An arginine on a loop between helical stretches of the target marks this binding site, and aromatic and aliphatic side chains of the starting nanobody (VHH) gather around it. The target is a PBP domain-containing protein from Ectothiorhodospira, possibly a single domain of it. All structures and binding changes here come from computed predictions of each variant's interface, not from measurements.

Target sequence: MEGNDRFFRELKAAGRACLLLATLFVAPSVNAAPPPVVIAHESLPDNAITLPMLRAIFSMRLQSLQGERLTVFVLDSRHPDHEAFSKEVLGVFPYQLQNAWNRVIFSGTGRGPVTVESSQEMLRRVSQTPGGVGYVTGPVDHPGVRVISMEAGR

Starting nanobody: EVQLVESGGGLVQPGGSLRLSCAASGFTLSSSDEIGWVRRAPGKGEELVAYLFVSDGVTDYADSVKGRFTISADISKNTAYLQMNSLRVEDTAVYYCAKLSDDADLDFSHWGQGTLVTVSS

Co-folded model of the target and the binder:
């Protein structure tokens, strides 16, 4: 009987102390890099794109836009920027993209995305490829490449 | 009970036309929905032949049907359509309507039962 009261009191106190310690560990490393941005070849329309459309593009369900064939460039699936793009921009896990690509490839209806090894190669390939789309972390200052705006909302 | 129900399949001669319908039941099509038409020909895998974003009417088509097929939706009738023109023998397949979930599953979450299209002389 007595053990239950002391246990709960000590548990509550320990819980509060743990919460305080957890908040101390959260802080300062987060100041940082802007989220990844979607980039496209300048030949693509300069219209805002919704999140569902962006998911369809990068999952290879939408393979042309306004009559222009899309070429999707991605970083290797182990690359940290690919994980950040998948999670922070698309709102999906990298394995969900891989599964979507496998379905397109195995069905014979299309090709998977083109894998590039670096953000520098991403910018170069997108700038050289009409209908090219990709993503990078950080500011974009590259001829022939445009940042695609995302529509706010749901 | 969420259902997609296809109709409009049948036998048609080469060069003919059919219009497939996909009626949603147990839920309402919304502007956030994405609709696909998938076909399975005898001895072949699934082919996504048409795709539609209901929100802004953006569409895409497989190269094999581009210029011949048109996907559309009428939210007021809770129905999507596939208009198939200039049909060819190789278009013979079971045609399925499918809907993508809004919850970030990148795969179609709801499928119809399929409707058979046979193109033969």
């Amino acid at each position: 009987m007595e053990g239950n009261d002391r246990f709960f009191r000590e548990l509550k106190a320990a819980g509060r102390a743990c919460l305080l310690l957890a908040t101390l560990f959260v802080a300062p490393s987060v100041n940082a890099a802007p989220p990844p941005v979607v980039i496209a070849h300048e030949s693509l329309p300069d219209n805002a794109i919704t999140l569902p459309m962006l998911r369809a593009i990068f999952s290879m369900r939408l393979q042309s836009l306004q009559g222009e064939r899309l070429t999707v460039f991605v970083l290797d699936s182990r690359h940290p920027d690919h994980e950040a793009f998948s999670k922070e921009v698309l709102g999906v896990f990298p394995y969900q993209l891989q599964n979507a690509w496998n379905r397109v490839i195995f069905s014979g209806t299309g090709r998977g995305p083109v894998t590039v090894e670096s953000s520098q190669e991403m910018l170069r390939r997108v700038s050289q490829t009409p209908g090219g789309v990709g993503y990078v972390t950080g500011p974009v200052d590259h001829p022939g490449v445009r940042v695609i705006s995302m529509e706010a909302g749901r | 009970e969420v259902q997609l129900v296809e109709s409009g399949g049948g036998l048609v001669q080469p060069g003919g036309s059919l219009r497939l319908s996909c009626a949603a039941s147990g839920f309402t099509l919304s502007s956030s929905d994405e609709i696909g038409w998938v076909r399975r020909a005898p001895g072949k895998g699934e082919e996504l032949v048409a795709y539609l974003f209901v929100s802004d009417g953006v569409t895409d088509y497989a190269d094999s049907v581009k210029g011949r097929f048109t996907i559309s939706a009428d939210i007021s009738k809770n129905t999507a359509y596939l208009q198939m023109n200039s049909l060819r023998v190789e278009d013979t397949a079971v045609y399925y309507c499918a809907k993508l979930s809004d919850d970030a599953d990148l795969d179609f979450s709801h499928w119809g039962q399929g409707t058979l299209v046979t193109v033969s002389s």

Numbering runs sequentially along each chain and follows no antibody scheme. Each step makes replacements in the binder's parent sequence, meaning the best design so far.

## Step 1: Position 51

Binder Tyr51, in CDR2, rests against target Arg61. How would you characterise the impact of Tyr51→Asn on the bound state?

The bound state is predicted to be stabilised, and Asn51 is carried forward. It only grazes target Arg61 and Leu62, so the contacts do not explain the gain.

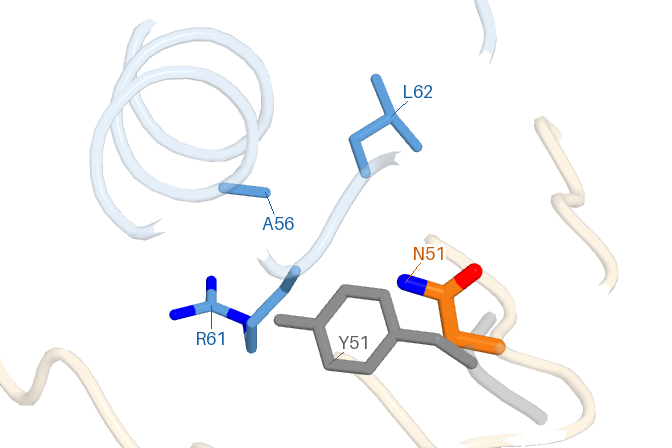
Tyr51→Asn beside target Ala56, Arg61 and Leu62, with the old side chain gray, the new one orange and target residues blue. Here and below, any dashes link polar atoms that lie close in one sampled model; the text counts only contacts that most of the models share.

## Step 2: Positions 106 and 109

In CDR3, Leu106 nestles among target Arg55, Ser59, Val92, Gln96 and Leu97, with a backbone hydrogen bond to Arg61. Binder Ser109 has no lasting contact. Following Leu106→Ile/Ser109→Ala, how does the binder compare with the parent sequence?

It is predicted to bind worse, and neither replacement is kept. Ile106 retains the same partners and Ala109 gains none. Branching nearer the backbone may fit this pocket less well, though the alanine could also matter.

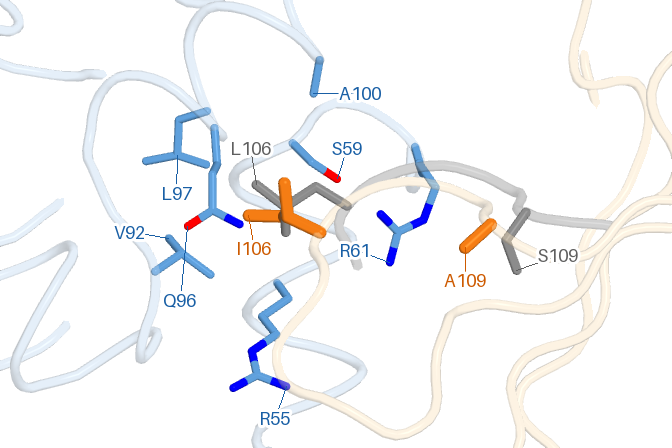
Leu106→Ile/Ser109→Ala with target Arg55, Ser59, Arg61, Val92, Gln96 and Leu97.

## Step 3: Position 34

Glu34, in CDR1, forms a salt bridge with target Arg61. What binding outcome would you expect from Glu34→Asp?

Binding is likely to be greatly impaired, so Glu34 stays. The variant cannot be placed reliably on the target. Aspartate keeps the charge but is one methylene shorter, which suggests that reaching Arg61 requires glutamate's length.

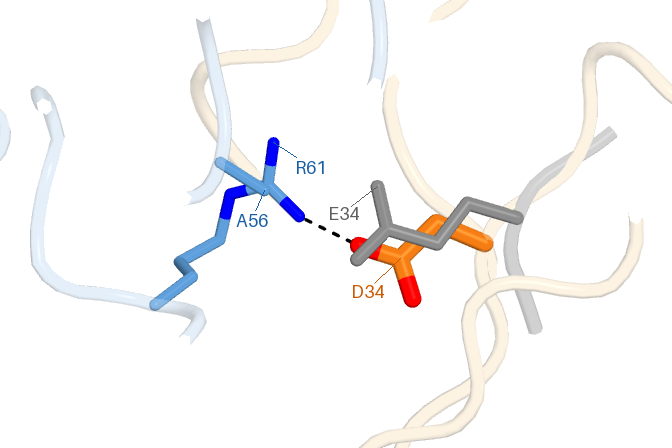
Glu34→Asp with target Ala56 and Arg61.

## Step 4: Positions 53 and 104

Phe53, in CDR2, covers target Pro52, Met53, Ala56 and Leu62. Ala104, in CDR3, brushes target Arg55, Gly91, Val92 and Gln96. What does Phe53→Leu/Ala104→Arg do to the bound state?

The modelled complex is stabilised, and both replacements enter the parent sequence. Leu53 keeps all its partners but Leu62, and Arg104 makes a backbone hydrogen bond to target Gln96. Binder Glu34 now packs against target Arg61, binder Asn51 hydrogen-bonds to that arginine's backbone, and binder Asp56 meets target Thr50. The loops may be settling more closely, but neither replacement can take sole credit.

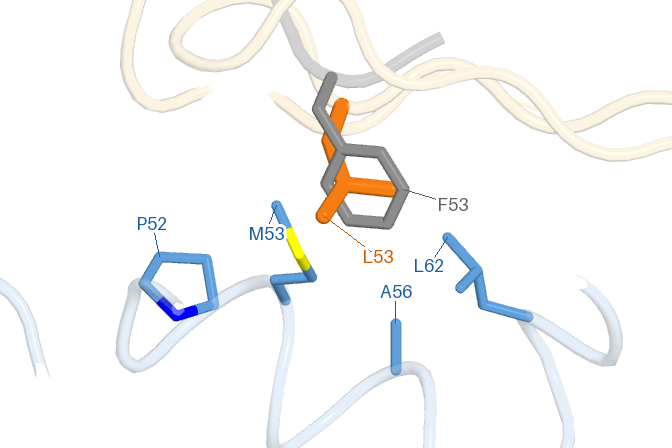
Phe53→Leu with target Pro52, Met53, Ala56 and Leu62.

## Step 5: Position 51

Binder Asn51 hydrogen-bonds to the backbone of target Arg61. After Asn51→Asp, how does binding compare with that of the parent sequence?

Predicted binding is far worse, with no dependable bound arrangement, and Asn51 remains. Aspartate lacks the amide's hydrogen-bond donor, and its charge may be unwelcome where binder Glu34 already pairs with the arginine.

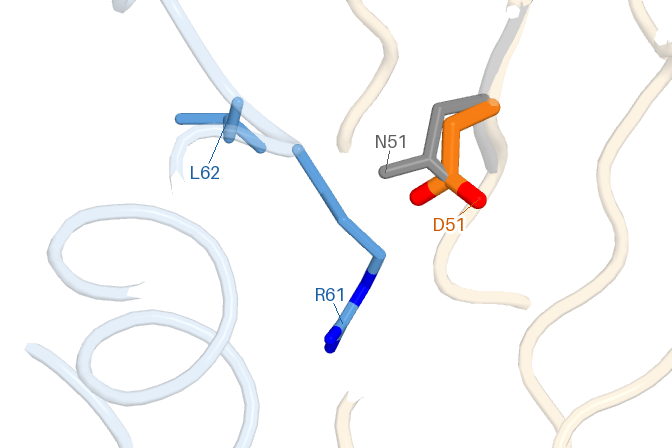
Asn51→Asp, laid onto the parent's pose, with target Arg61 and Leu62.

## Step 6: Positions 53 and 55

Binder Leu53 lies against target Pro52, Met53 and Ala56, while binder Ser55 just reaches target Arg154. What outcome do you expect from Leu53→Phe/Ser55→Glu?

Binding is likely comparable, and the parent sequence stands. Phe53 contacts target Met53, Ala56 and Leu62, and Glu55 forms a salt bridge with Arg154. However, the hydrogen bonds from binder Asn51 and Arg104 disappear, as does the packing of binder Asp56, so gains and losses may cancel.

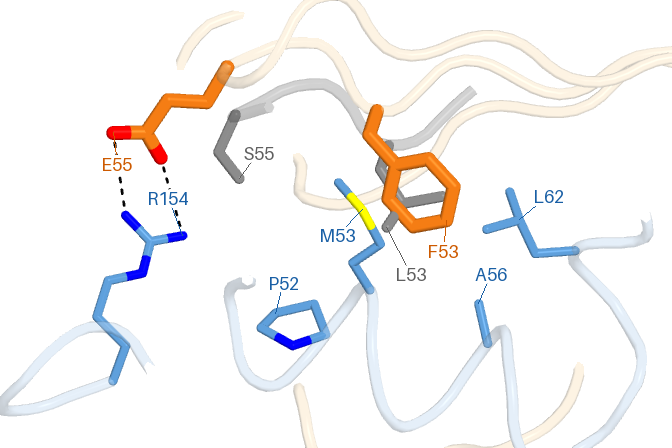
Leu53→Phe/Ser55→Glu with target Pro52, Met53, Ala56, Leu62 and Arg154.

## Step 7: Positions 51 and 103

Binder Asn51 bonds to the backbone of target Arg61, and Asp103, in CDR3, makes a backbone hydrogen bond to target Arg55. How does Asn51→Tyr/Asp103→Pro affect the bound state?

It is predicted to be stabilised, and both replacements are kept. Tyr51 spreads across target Ala56, Arg61 and Leu62, and Pro103 preserves the backbone bond, although binder Glu34, Leu53 and Asp56 each lose some packing. Proline may stiffen CDR3 in a useful shape. Since asparagine beat tyrosine in step 1, either the proline outweighs a cost or the preference at 51 depends on its surroundings.

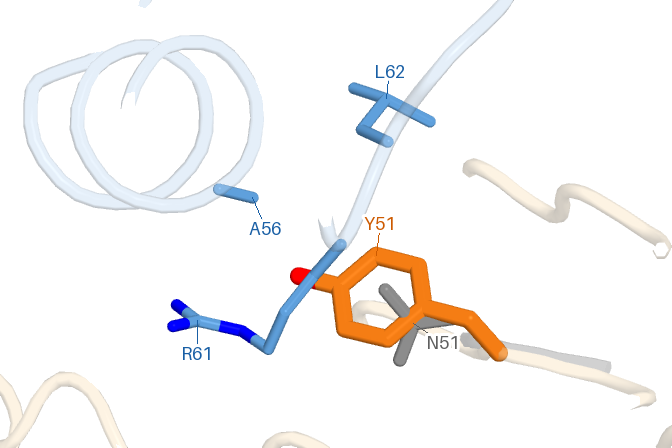
Asn51→Tyr with target Ala56, Arg61 and Leu62.

## Step 8: Positions 55, 103 and 104

In the binder, Ser55 now has no stable partner, Pro103 bonds through its backbone to target Arg55, and Arg104 skims the target around Val92. With Ser55→Arg/Pro103→Asp/Arg104→Phe, how does the binder compare with its parent?

It binds worse in the prediction and is set aside. Binder Arg55 meets target Thr50 and Arg154, bringing like charges together. Asp103 loses touch with the target, while Phe104 makes a backbone hydrogen bond to Gln96. Repulsion or a looser CDR3 could be responsible.

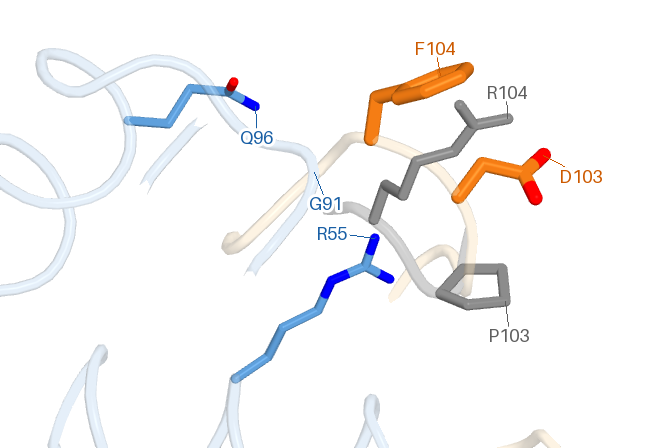
Pro103→Asp/Arg104→Phe with target Arg55, Gly91 and Gln96.

## Step 9: Position 51

Binder Tyr51 lies across target Ala56, Arg61 and Leu62. What is the expected result of Tyr51→Glu?

Binding is likely to be severely impaired, so Tyr51 stays. Glu51 packs against Arg61 and forms a salt bridge with it, but abandons Ala56 and Leu62. Together with step 5, this suggests that the partly nonpolar spot accepts neutral side chains, and that an ion pair does not repay the cost of burying an acid there.

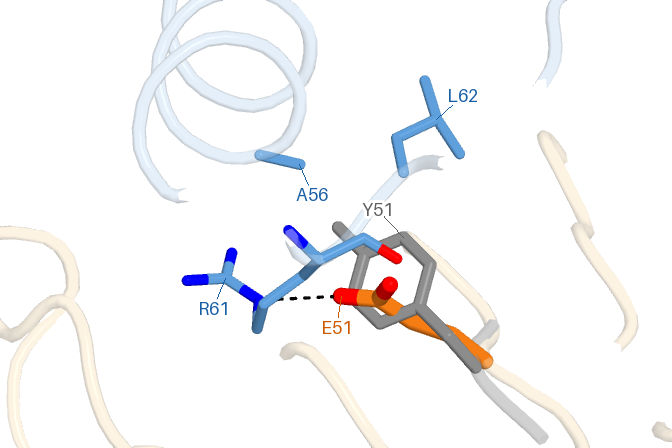
Tyr51→Glu with target Ala56, Arg61 and Leu62.

## Step 10: Positions 58 and 104

Val58, in CDR2, leans on target Leu62, and binder Arg104 lightly touches target Arg55, Gly91, Val92 and Gln96. How would you characterise the bound state after Val58→Thr/Arg104→Gly?

It is predicted to be strongly destabilised, and both replacements are dropped. Their own contacts change little, but binder Asp56 loses its hold on target Thr50 and Met53, and binder Asp107 stops packing against target Arg103. A hydroxyl beside leucine may be unfavourable, and glycine may make CDR3 too flexible.

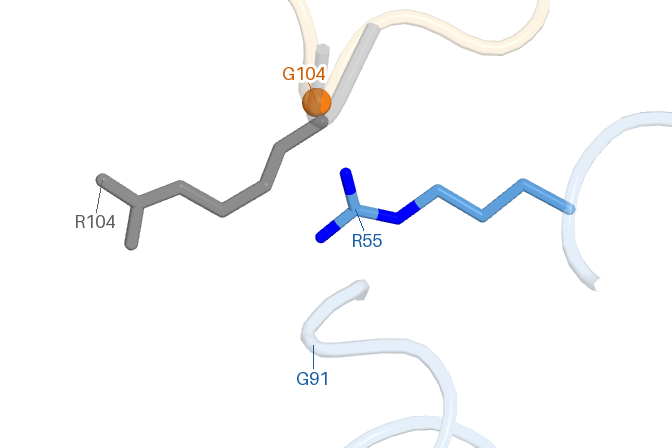
Arg104→Gly with target Arg55 and Gly91.

## Step 11: Positions 34, 51 and 53

Binder Glu34 and Tyr51 both engage target Arg61, and binder Leu53 sits on target Pro52 and Met53. Following Glu34→Asp/Tyr51→Phe/Leu53→His, how does the binder compare with the parent sequence?

It is predicted to bind far worse, finds no convincing placement and is discarded. Asp34 alone was very damaging in step 3 and may suffice here, so little can be learned about Phe51 or His53.

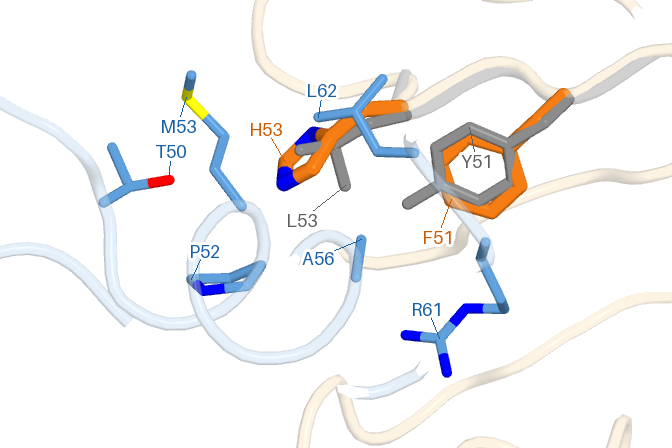
Tyr51→Phe/Leu53→His, laid onto the parent's pose, with target Pro52, Met53, Arg61 and Leu62.

## Step 12: Positions 58, 100 and 104

Binder Val58 contacts target Leu62, Leu100 in CDR3 presses against target Arg61, and binder Arg104 makes only glancing contacts. What would you expect from Val58→Ile/Leu100→Gly/Arg104→Leu?

Binding is likely much impaired, and the parent sequence is retained. No reliable complex emerges. Removing the Leu100 side chain plausibly opens a gap beside Arg61, although the three effects cannot be separated.

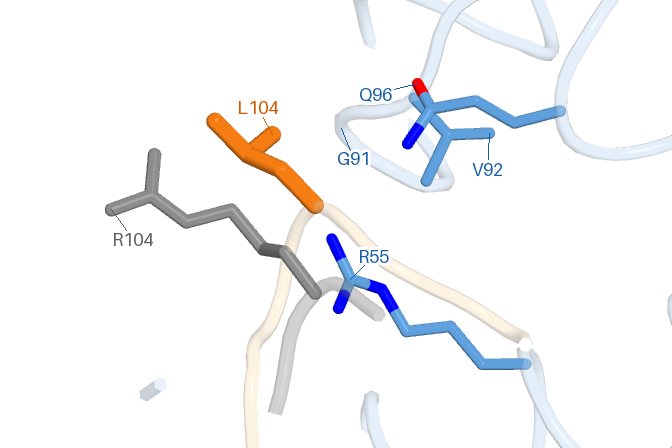
Arg104→Leu with target Arg55, Gly91, Val92 and Gln96.

## Step 13: Position 56

Asp56, in CDR2, hydrogen-bonds to target Thr50 and rests on Met53. What impact does Asp56→Ile have on the bound state?

Its computed stability is essentially unaltered, and Asp56 is retained. Ile56 loses the hydrogen bond and scarcely reaches Met53, which suggests that these contacts contribute little overall.

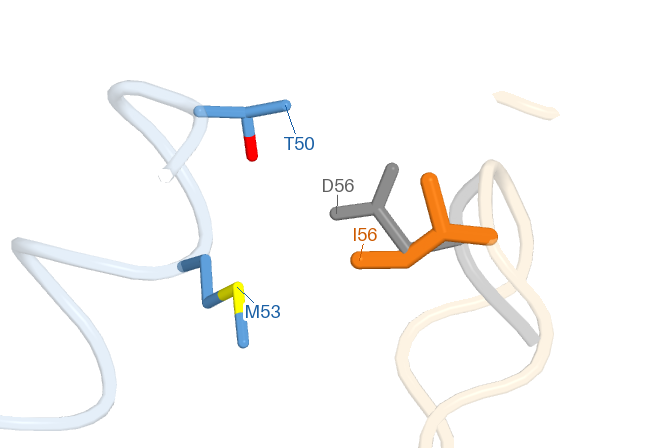
Asp56→Ile with target Thr50 and Met53.

## Step 14: Positions 53 and 105

Binder Leu53 fits against target Pro52 and Met53, while Asp105, in CDR3, grazes target Arg61. After Leu53→Trp/Asp105→Glu, how does the binder measure up to its parent?

Modelled binding is far worse, the binder's position becomes uncertain, and neither replacement is kept. Tryptophan may be too bulky for a patch that accommodates leucine and phenylalanine, though an effect of Glu105 cannot be excluded.

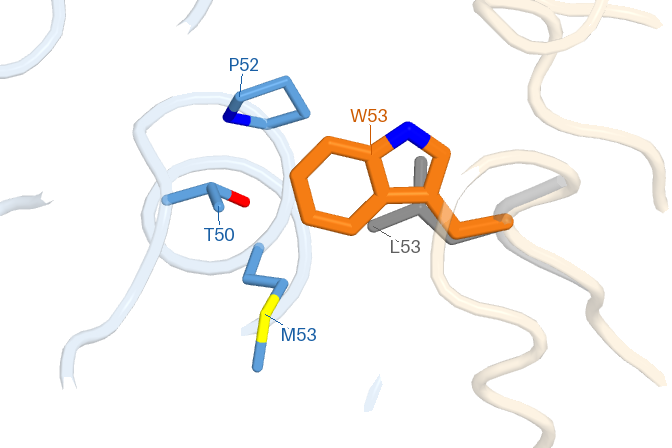
Leu53→Trp, laid onto the parent's pose, with target Thr50, Pro52 and Met53.

## Step 15: Positions 56 and 108

Binder Asp56 touches target Thr50 and Met53, and Phe108, in CDR3, lies against target Arg61. What binding outcome do you anticipate for Asp56→Leu/Phe108→Val?

Binding is likely to be heavily impaired, with no trustworthy bound structure, so the parent sequence stands. Because the similar Ile56 was tolerated, suspicion falls on Val108, which lacks a flat ring to lay against the arginine. That remains an inference.

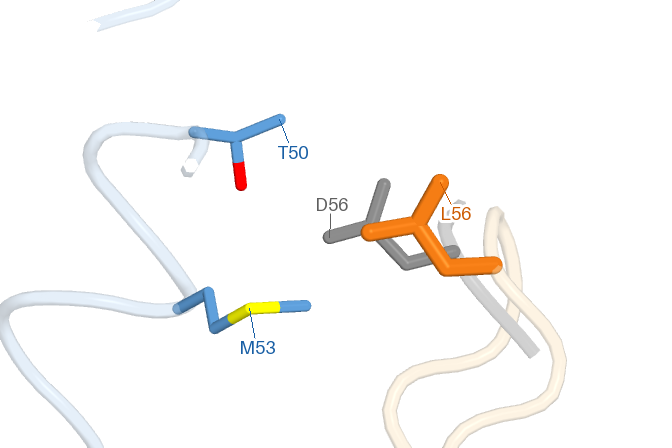
Asp56→Leu with target Thr50 and Met53.

## Step 16: Positions 104 and 106

Binder Arg104 skims target Val92 and Gln96, while binder Leu106 fills the adjoining pocket and bonds through its backbone to target Arg61. How does Arg104→Leu/Leu106→Pro change the bound state?

It is predicted to be destabilised, and the pair is dropped. Leu104 gains a backbone hydrogen bond to Gln96, but Pro106 touches only Gln96, and binder Pro103 loses its bond to target Arg55. Proline, compact and lacking a backbone NH, probably underfills the pocket and reshapes the loop.

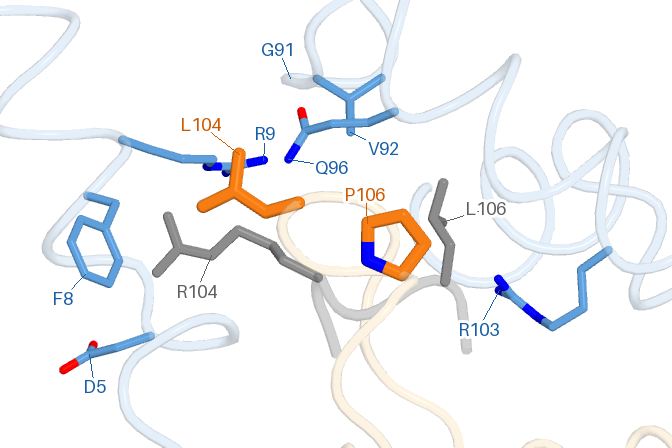
Arg104→Leu/Leu106→Pro with target residues including Gly91, Val92, Gln96 and Arg103.

## Step 17: Positions 55, 58 and 107

In the binder, Ser55 lacks a steady partner, Val58 touches target Leu62, and Asp107 both packs against and ion-pairs with target Arg103. Following Ser55→Arg/Val58→Ile/Asp107→Glu, how does the binder compare with the parent sequence?

It is predicted to bind better, and all three replacements are kept. Binder Arg55 lies against target Arg154, and Ile58 spans target Met53 and Leu62. Glu107 gives up the packing but keeps the salt bridge to Arg103, which binder framework residue Glu46 now also pairs with. Wider hydrophobic coverage and better charge pairing may both contribute.

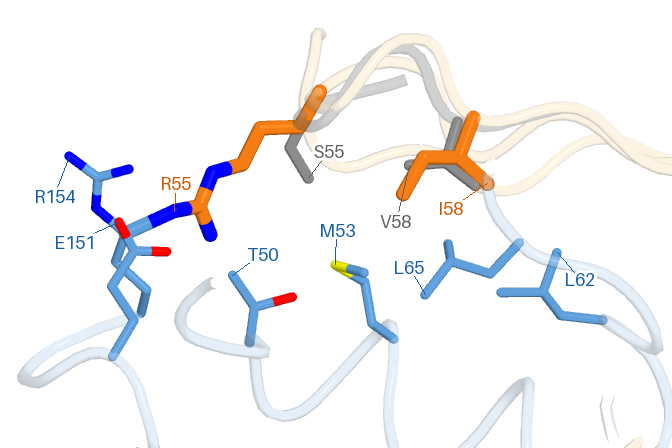
Ser55→Arg/Val58→Ile with target residues including Thr50, Met53, Leu62 and Arg154.

## Step 18: Positions 104 and 107

Binder Arg104 brushes target Arg55, Gly91, Val92 and Gln96, and binder Glu107 pairs with target Arg103. What is the expected outcome of Arg104→Ala/Glu107→Asp?

Binding is likely impaired, and neither replacement is adopted. Ala104 makes a backbone hydrogen bond to Gln96, Asp107 packs and pairs with Arg103, and binder Arg55 gains contact with target Thr50. Binder Glu46, however, loses its salt bridge to Arg103, which may outweigh those gains.

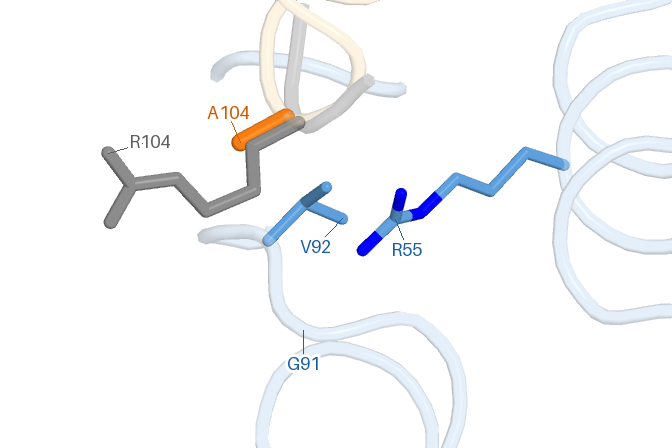
Arg104→Ala with target Arg55, Gly91 and Val92.

## What this target wants

The best design comes from step 17 and is predicted to bind far better than the start, with a confidently modelled interface. It carries Phe53→Leu/Ser55→Arg/Val58→Ile/Asp103→Pro/Ala104→Arg/Asp107→Glu.

Final sequence: EVQLVESGGGLVQPGGSLRLSCAASGFTLSSSDEIGWVRRAPGKGEELVAYLLVRDGITDYADSVKGRFTISADISKNTAYLQMNSLRVEDTAVYYCAKLSDPRDLEFSHWGQGTLVTVSS

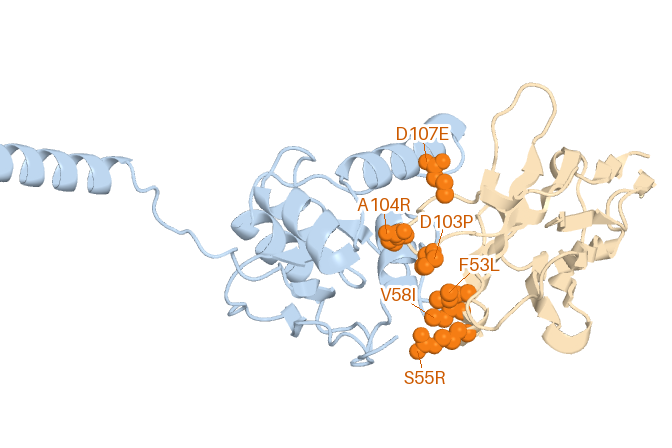
The final complex, with the target pale blue, the binder pale orange and side chains that differ from the start as orange spheres.

The predictions favour enclosing target Arg61 with a long acid at binder position 34 and packing from binder Tyr51, Leu100 and Phe108. Leucine at 106 suits the pocket around target Val92 and Leu97. Medium-sized hydrophobic side chains at binder 53 and 58 suit the patch of target Pro52, Met53 and Leu62, while glutamates at binder 46 and 107 complement target Arg103. Binder Arg55, Pro103 and Arg104 belong to favoured combinations but are never tested singly. Binder Asp60 hydrogen-bonds to target Gln63 and Ser64 in both the starting and final designs, though its importance is untested.

The predictions disfavour shortening binder Glu34 or placing an acid at 51, even one that makes a salt bridge. Less certainly, because these replacements come in groups, they disfavour tryptophan at 53, threonine at 58, glycine at 100 or 104, isoleucine or proline at 106, and loss of the ring at 108.